# Tuning an antibody Fv against ribonuclease VapC22

The target is the bacterial ribonuclease VapC22: MKLLLDTHTLLWLVEGDAKLTERAADVVADSEAELFLSPASCWELGIKVGLGKIQLQEPLVDYLHDAVRLYELTVLPIGFAHVARVATLPHHHKDPFDRLLVAQALENGLTLLSGDKQLDAYGVARIW

The starting Fv is: VH: EVQLVESGAEVKKPGSSVKVSCKASGDISSSLPVSWVRQAPGQGLEWMGGINPNSGTANYAQKFQGRVTITADESTSTAYMELSSLRSEDTAVYYCARGSAKFKSPLFFPRGFDVWGQGTTVTVSS VL: QSALTQPASVSGSLGQSVTISCTGSSSDRLFGKFVSWYQQHPGKAPNLMIYDDERTAGVSNRFSGSKSGNTASLTISGLQAEDEADYYCSSLSLKLHVVFGGGTKLTVL

The predicted pose of the binder on its target:
């Protein structure tokens, strides 16, 4: 199974947060699952750290490198195909980070690991 | 040098609760997570849960979910573990433990506990 | 579900080497990646000896950790009488729960 994490899912995995559902934990635990991280989620996290909305116990760069190493994440580059697909998405909501994640998931055949039910309107596969 | 000092031994009746304190002292960041580990007589080590003092987020082993409450008071550098609905099998030594700054990790919980309290003996008997 | 299996006991003669195994049985991707080892003498708190194959400061170089596949090993060379103790491995599971092995009693002959 090929899973694309959203920003909150990454944080909850690294922090051991109880908001991570049993189902989400089980699919991540499967060593055969391929876990993907978007630069869009990294950028969103950077904005929240810079605004003081999230406090990390180490510098952001180290946090991201250690998370990638710990969970064996594949960083999925944002390509022109992803950007083009964003432009054709229906306007179900306005969050540019979520819309880019949906575009990457649809273009690359990934399943979103996200608690946000609103993303279902895009027809993307989602687990939580 | 970091030291963890736990509260004294307790004798409890079945069905009651116990609250053990763990005070950190010395050259330590109070932001490091604190975990609680128990050991029944003649038995192995069992992780009960832990807390991140900065966020107040607690994480519990499944076995203790619903019976254990772990809290921290940053102002006194003290963590607490409360175990409710006590049974005779809860008779054990209860340790608090945390990682030093030397074992820094991106993870909320340290991967190794190199600082331990002296242990608190809790005896549950009728 | 996550579990760490250790032998109940091992023994060795003074000056020899022993190896204590710690085998994981879990599909959890974190399980067995970061294994730590603790020594515990009777009536004492555990003492961290090995943190992910690195010795804790002040721990004798007679103690070494290694891993291969889903099995971690603690090797104690040049056995001394004071090495007689209980030994525990630990690992993380998903959601950052800590799992201990069942423990191994080391007897020095």
């Amino acid at each position: 199974m090929k899973l694309l994490l959203d920003t909150h899912t990454l944080l909850w995995l690294v922090e051991g947060d109880a908001k991570l559902t049993e189902r989400a934990a089980d699919v991540v635990a499967d060593s055969e699952a391929e876990l993907f991280l978007s630069p869009a989620s990294c950028w969103e996290l950077g904005i929240k750290v810079g605004l003081g909305k999230i406090q990390l116990q180490e510098p952001l760069v180290d946090y991201l490198h250690d998370a990638v190493r710990l969970y064996e994440l594949t960083v999925l580059p944002i390509g022109f195909a992803h950007v083009a697909r964003v432009a054709t998405l229906p306007h179900h909501h306005k969050d540019p980070f979520d819309r880019l994640l949906v575009a990457q998931a649809l273009e690359n055949g990934l399943t979103l690991l996200s608690g946000d039910k609103q993303l279902d309107a895009y027809g993307v596969a989602r687990i939580w | 040098e970091v030291q963890l000092v736990e509260s004294g031994a307790e004798v409890k009746k079945p069905g009651s609760s116990v609250k053990v304190s763990c005070k950190a002292s010395g050259d330590i960041s109070s932001s490091l997570p604190v975990s609680w580990v128990r050991q029944a007589p003649g038995q192995g080590l069992e992780w009960m849960g832990g807390i991140n003092p900065n966020s107040g987020t607690a994480n519990y082993a499944q076995k203790f979910q619903g019976r254990v409450t772990i809290t921290a008071d940053e102002s006194t550098s003290t963590a607490y573990m409360e175990l409710s609905s006590l049974r005779s099998e809860d008779t054990a030594v209860y340790y608090c433990a945390r990682g030093s700054a030397k074992f820094k990790s991106p993870l909320f919980f340290p991967r190794g506990f190199d600082v331990w309290g002296q242990g608190t003996t809790v005896t549950v008997s009728s | 579900q996550s579990a760490l299996t250790q032998p109940a006991s091992v023994s060795g003669s003074l000056g020899q080497s022993v190896t204590i195994s710690c085998t994981g049985s879990s599909s959890d991707r974190l399980f067995g990646k970061f294994v730590s080892w603790y020594q515990q003498h009777p009536g004492k708190a555990p003492n961290l000896m090995i943190y992910d194959d690195e010795r804790t400061a002040g721990v004798s170089n007679r103690f070494s950790g290694s891993k291969s596949g889903n099995t971690a090993s603690l090797t104690i060379s040049g056995l001394q009488a004071e090495d007689e103790a209980d030994y525990y491995c630990s690992s993380l599971s998903l959601k950052l729960h800590v799992v201990f092995g069942g423990g191994t009693k080391l007897t020095v002959l």

The site combines the target's helices and loops from W12 to L35 with a second stretch from around Q57 to E72. It offers hydrophobic side chains (L13, V28, L70, Y71), acidic ones (E15, E22, E58, E72) and the basic R69.

Antibody residues carry a VH or VL prefix, and numbering is sequential along each chain. All structures and binding effects here are computed, and it would take experiments to confirm them.

## 1. VL L96N

VL L96N ranks about level with the start, which remains the working design. The replacement puts a polar amide in place of a CDR-L3 leucine. Neither version docks reliably, so there are no contacts to explain the tie.

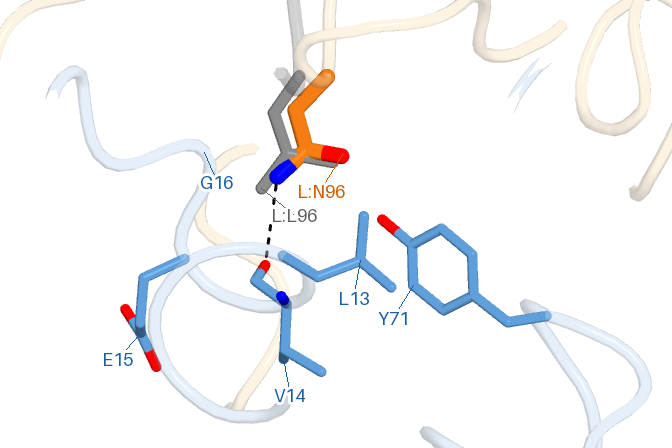
VL L96N near target L13, V14, E15, G16 and Y71, with the old side chain gray, the new one orange and target residues blue. Dashes in these pictures mark polar contacts in a single prediction; the text goes by what most predictions agree on, which may be fewer bonds.

## 2. VH N54L

VH N54L is expected to help and enters the working design. The Fv now has a defined placement, with this CDR-H2 leucine resting against target Q55 and Q57. Glutamine has a nonpolar stem beneath its amide, which may give leucine a useful surface to cover.

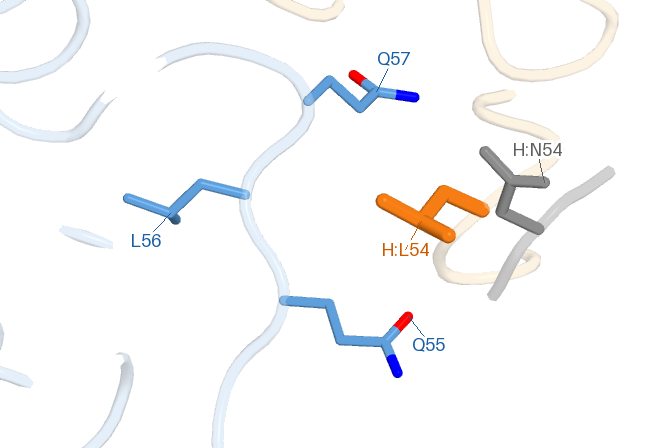
VH N54L beside target Q55, L56 and Q57.

## 3. VH P106Q + VL R29N

With VH P106Q + VL R29N, predicted binding is far weaker, and both replacements are dropped. In the working design, VH P106 in CDR-H3 lies against target E58. VL R29 in CDR-L1 hydrogen-bonds to the backbone of target V28, D30, A33 and Y71 and forms a salt bridge with E72.

The mutant has no dependable placement. Asparagine lacks arginine's reach and charge, making the loss of that network a likely cause, though removing a rigid proline could also matter.

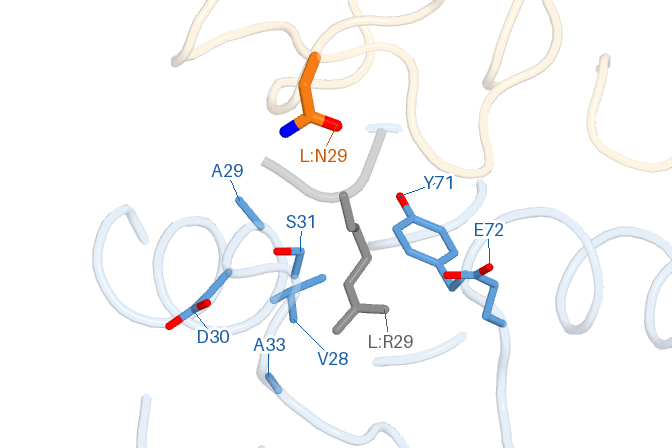
VL R29N overlaid on the earlier pose, with target V28, D30, A33, Y71 and E72.

## 4. VH P33L + VH P106K

VH P33L + VH P106K scores below the working design and is not kept. VH P33 in CDR-H1 only grazes target Q57, while VH P106 meets E58. Lysine might seem a good partner for that glutamate, but the mutant docks too uncertainly to show any pairing. Either proline may be helping to shape its loop.

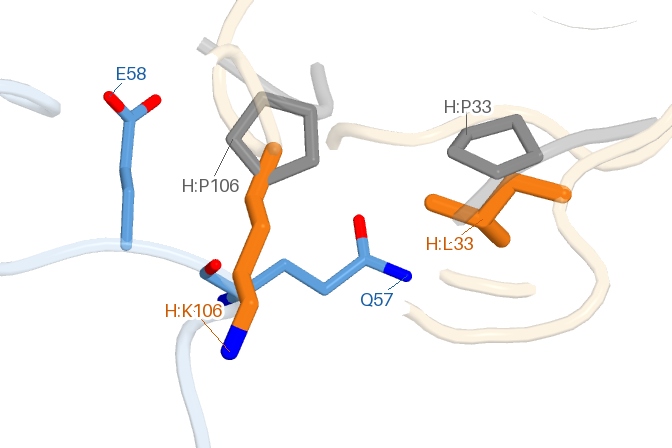
VH P33L + VH P106K superimposed on the earlier pose, near target Q57 and E58.

## 5. VH T57L + VL D52L

VH T57L + VL D52L is predicted to destabilize the complex severely, so the working design stands. VH T57 in CDR-H2 brushes target E15 and D17, and VL D52 in CDR-L2 forms a salt bridge with R69. The leucines remove that charge pair and bring a greasy group toward acidic residues. Either could explain why no clear binding mode remains.

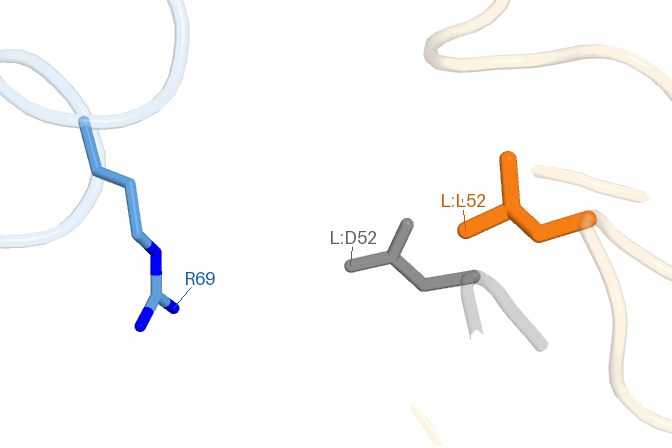
VL D52L next to target R69.

## 6. VL F34Y + VL L94V

VL F34Y + VL L94V ranks better, and both replacements are carried forward. In CDR-L1, VL F34 contacts target R69 and L70, whereas the tyrosine keeps only L70. In CDR-L3, shortening VL L94 to valine shifts its packing from target A25 and A29 to V28 and A29.

The compact valine may suit this helix better, but the two contributions cannot be separated. The salt bridge from VL D52 to target R69 also disappears, so that pairing looks dispensable.

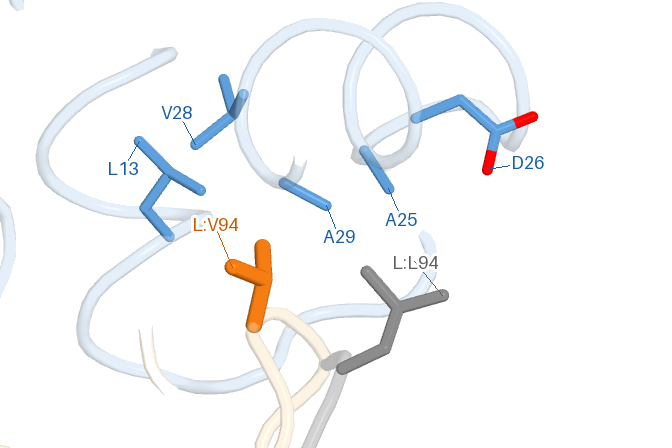
VL L94V among target L13, A25, D26, V28 and A29.

## 7. VH L54A + VL V94W

VH L54A + VL V94W is expected to hurt badly and is discarded. VH L54 covers target Q57 and VL V94 sits against V28 and A29, but the mutant cannot be placed with confidence. Alanine may be too short to reach the glutamine, and tryptophan too bulky to fit against the helix.

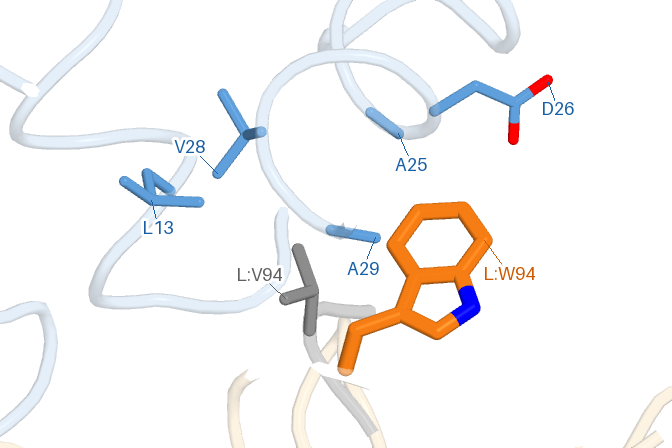
VL V94W with target L13, A25, V28 and A29.

## 8. VH F108R + VL R29L

VH F108R + VL R29L scores far below the working design, which stays unchanged. VH F108 in CDR-H3 has no consistent target partner, whereas VL R29 bonds to the backbone of target V28, D30 and A33. Leucine's side chain cannot donate hydrogen bonds, which plausibly explains the unsettled docking. The added charge in CDR-H3 may contribute too.

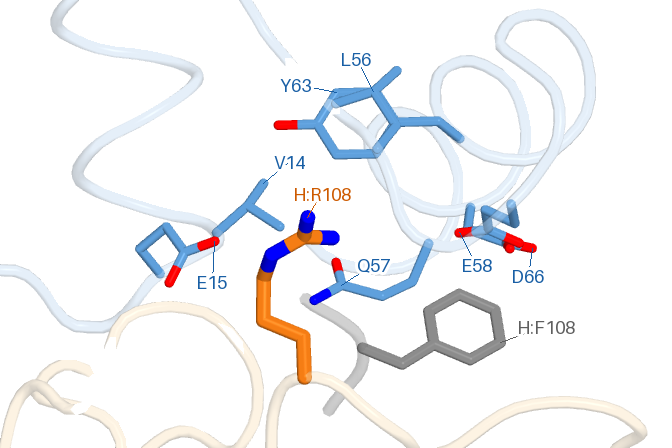
VH F108R laid over the earlier pose, near target V14, E15, E58, Y63 and D66.

## 9. VH F108L

VH F108L leaves predicted binding about the same and is not adopted. Unlike the phenylalanine, the leucine settles against target E15. Elsewhere in CDR-H3, VH P106 gains contact with target Y63 while VH F109 loses L70. The loop appears to trade one patch of packing for another.

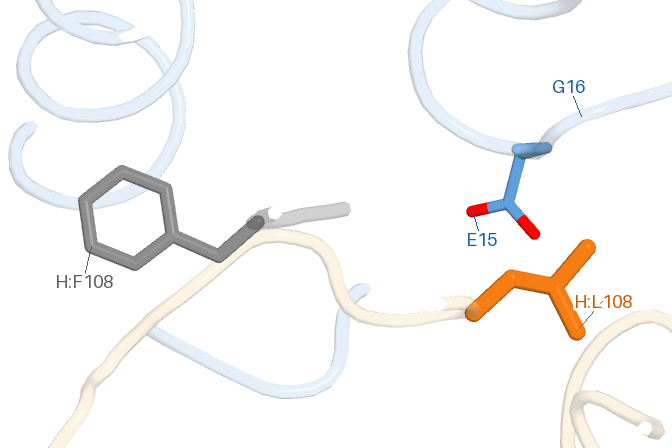
VH F108L near target E15 and G16, with the old binder overlaid on the new pose.

## 10. VL D28V

VL D28V ranks far worse, so the aspartate stays. This CDR-L1 residue simply leans on target A29, yet the mutant loses any reliable placement. That modest contact does not explain so large a drop. Perhaps the β-branched valine distorts the loop that presents VL R29.

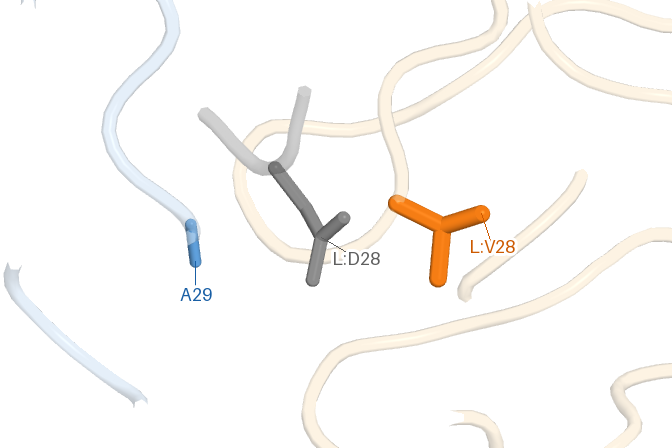
VL D28V superimposed on the earlier pose beside target A29.

## 11. VH R111W + VL R29T

Predicted binding is much weaker for VH R111W + VL R29T, and neither replacement is retained. VH R111 in CDR-H3 lies near target R69, so removing its charge could ease repulsion. However, threonine is probably too short to reproduce the backbone bonds of VL R29, and tryptophan adds bulk. With no trustworthy structure for the complex, any benefit from charge relief stays hidden.

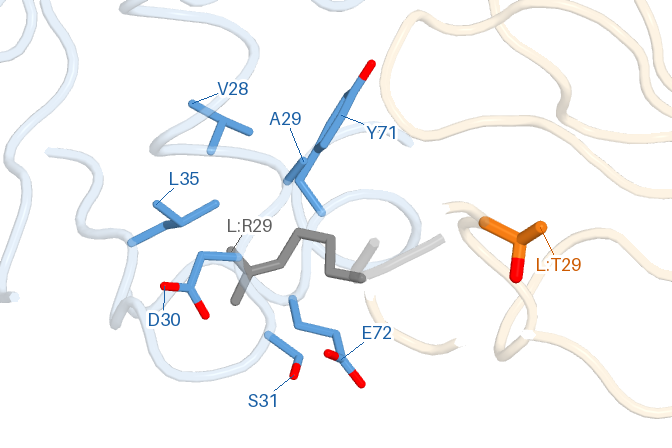
VL R29T placed on the earlier pose, with target V28, A29, D30, S31, L35 and Y71.

## 12. VH S55Y + VL S27E

VH S55Y + VL S27E is predicted to destabilize the complex greatly, and both serines are kept. VH S55 in CDR-H2 skims target E15, and VL S27 in CDR-L1 lightly meets A29, D30 and S31. The mutant finds no convincing fit. Tyrosine may crowd the interface, or glutamate may repel target D30, but such faint contacts leave the cause open.

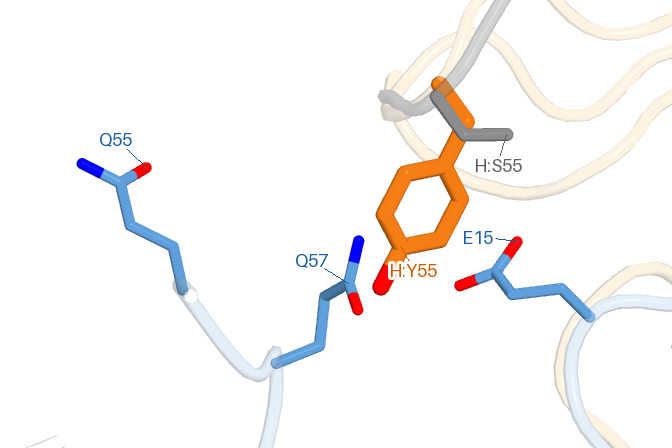
VH S55Y overlaid on the earlier pose, near target E15, Q55 and Q57.

## 13. VL K95M + VL L96N

VL K95M + VL L96N scores far above the working design and takes its place. In CDR-L3, VL K95 forms a salt bridge with target E22 and touches A25. Methionine gives up the charge pair but nestles among L13, G16, L20 and A25, while its backbone hydrogen-bonds to target Y71.

Next door, the packing of VL L96 on target E15 and G16 gives way to a hydrogen bond from asparagine to the V14 backbone. VL V94 also gains contact with target Y71.

A flexible, uncharged side chain probably suits this nonpolar patch better than lysine. VL L96N alone is neutral in mutant 1, but that background has no settled placement, so either replacement or both could matter here.

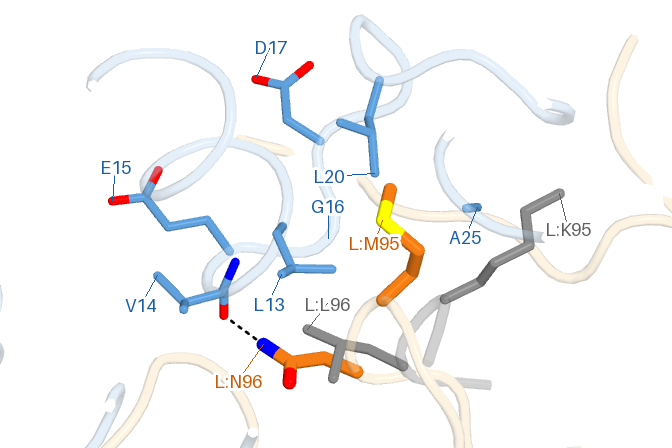
VL K95M + VL L96N among target L13, V14, E15, G16, L20 and A25.

## 14. VH N52H + VL R29Y

VH N52H + VL R29Y ranks far worse and is set aside. VH N52 in CDR-H2 hydrogen-bonds to target Q57, and VL R29 still holds the backbone of V28, D30 and A33. The mutant's docking is unresolved. Tyrosine cannot mimic arginine's spread of hydrogen-bond donors, and histidine may meet Q57 at a poorer angle.

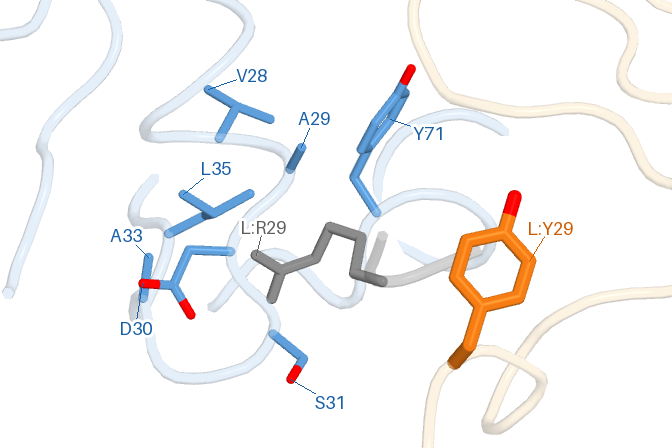
VL R29Y laid over the earlier pose, with target V28, D30, A33, L35 and Y71.

## The resulting design

The best design is mutant 13, which carries VH N54L + VL F34Y + VL L94V + VL K95M + VL L96N. It ranks far better than the start, although confidence in its predicted interface is only moderate.

Its sequence is: VH: EVQLVESGAEVKKPGSSVKVSCKASGDISSSLPVSWVRQAPGQGLEWMGGINPLSGTANYAQKFQGRVTITADESTSTAYMELSSLRSEDTAVYYCARGSAKFKSPLFFPRGFDVWGQGTTVTVSS VL: QSALTQPASVSGSLGQSVTISCTGSSSDRLFGKYVSWYQQHPGKAPNLMIYDDERTAGVSNRFSGSKSGNTASLTISGLQAEDEADYYCSSLSVMNHVVFGGGTKLTVL

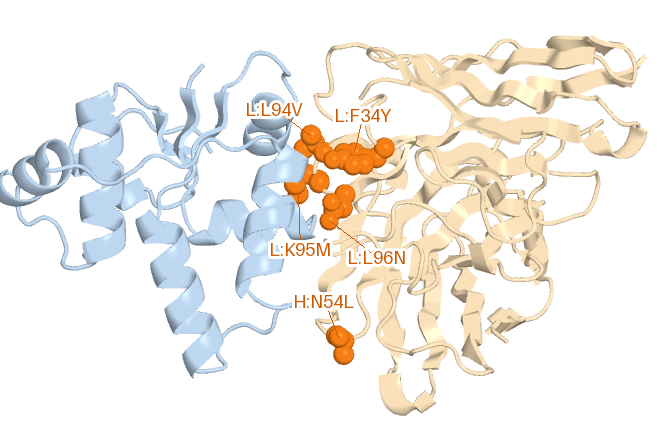
The final complex, with the target pale blue, the binder pale orange and side chains that differ from the start as orange spheres.

## What VapC22 wants from a binder

The predictions favor hydrogen bonds to the target's backbone, surrounded by nonpolar packing. Arginine at VL 29 appears to be the anchor, binding the backbone of target V28, D30 and A33. Every mutant lacking it ranks far worse, though each also carries another replacement. Nearby, VL L30 and VL Y34 cover target L70, and VL K33 pairs with E72.

In CDR-L3, the preferred combination is a compact hydrophobic residue at VL 94, a flexible nonpolar one at VL 95 reaching target L13 and L20, and an amide at VL 96 for the V14 backbone. On the other chain, VH N52 and VH L54 give target Q57 a hydrogen bond and a nonpolar neighbor, while VH L107 covers V14 and Y63.

The salt bridges to target E22 and R69 seem expendable. The predictions argue against valine at VL 28 and, from paired replacements only, against removing VH P33 or VH P106, shrinking VH L54, adding large rings at VL 94 or VH 55, placing glutamate at VL 27, or putting leucines at VH 57 and VL 52.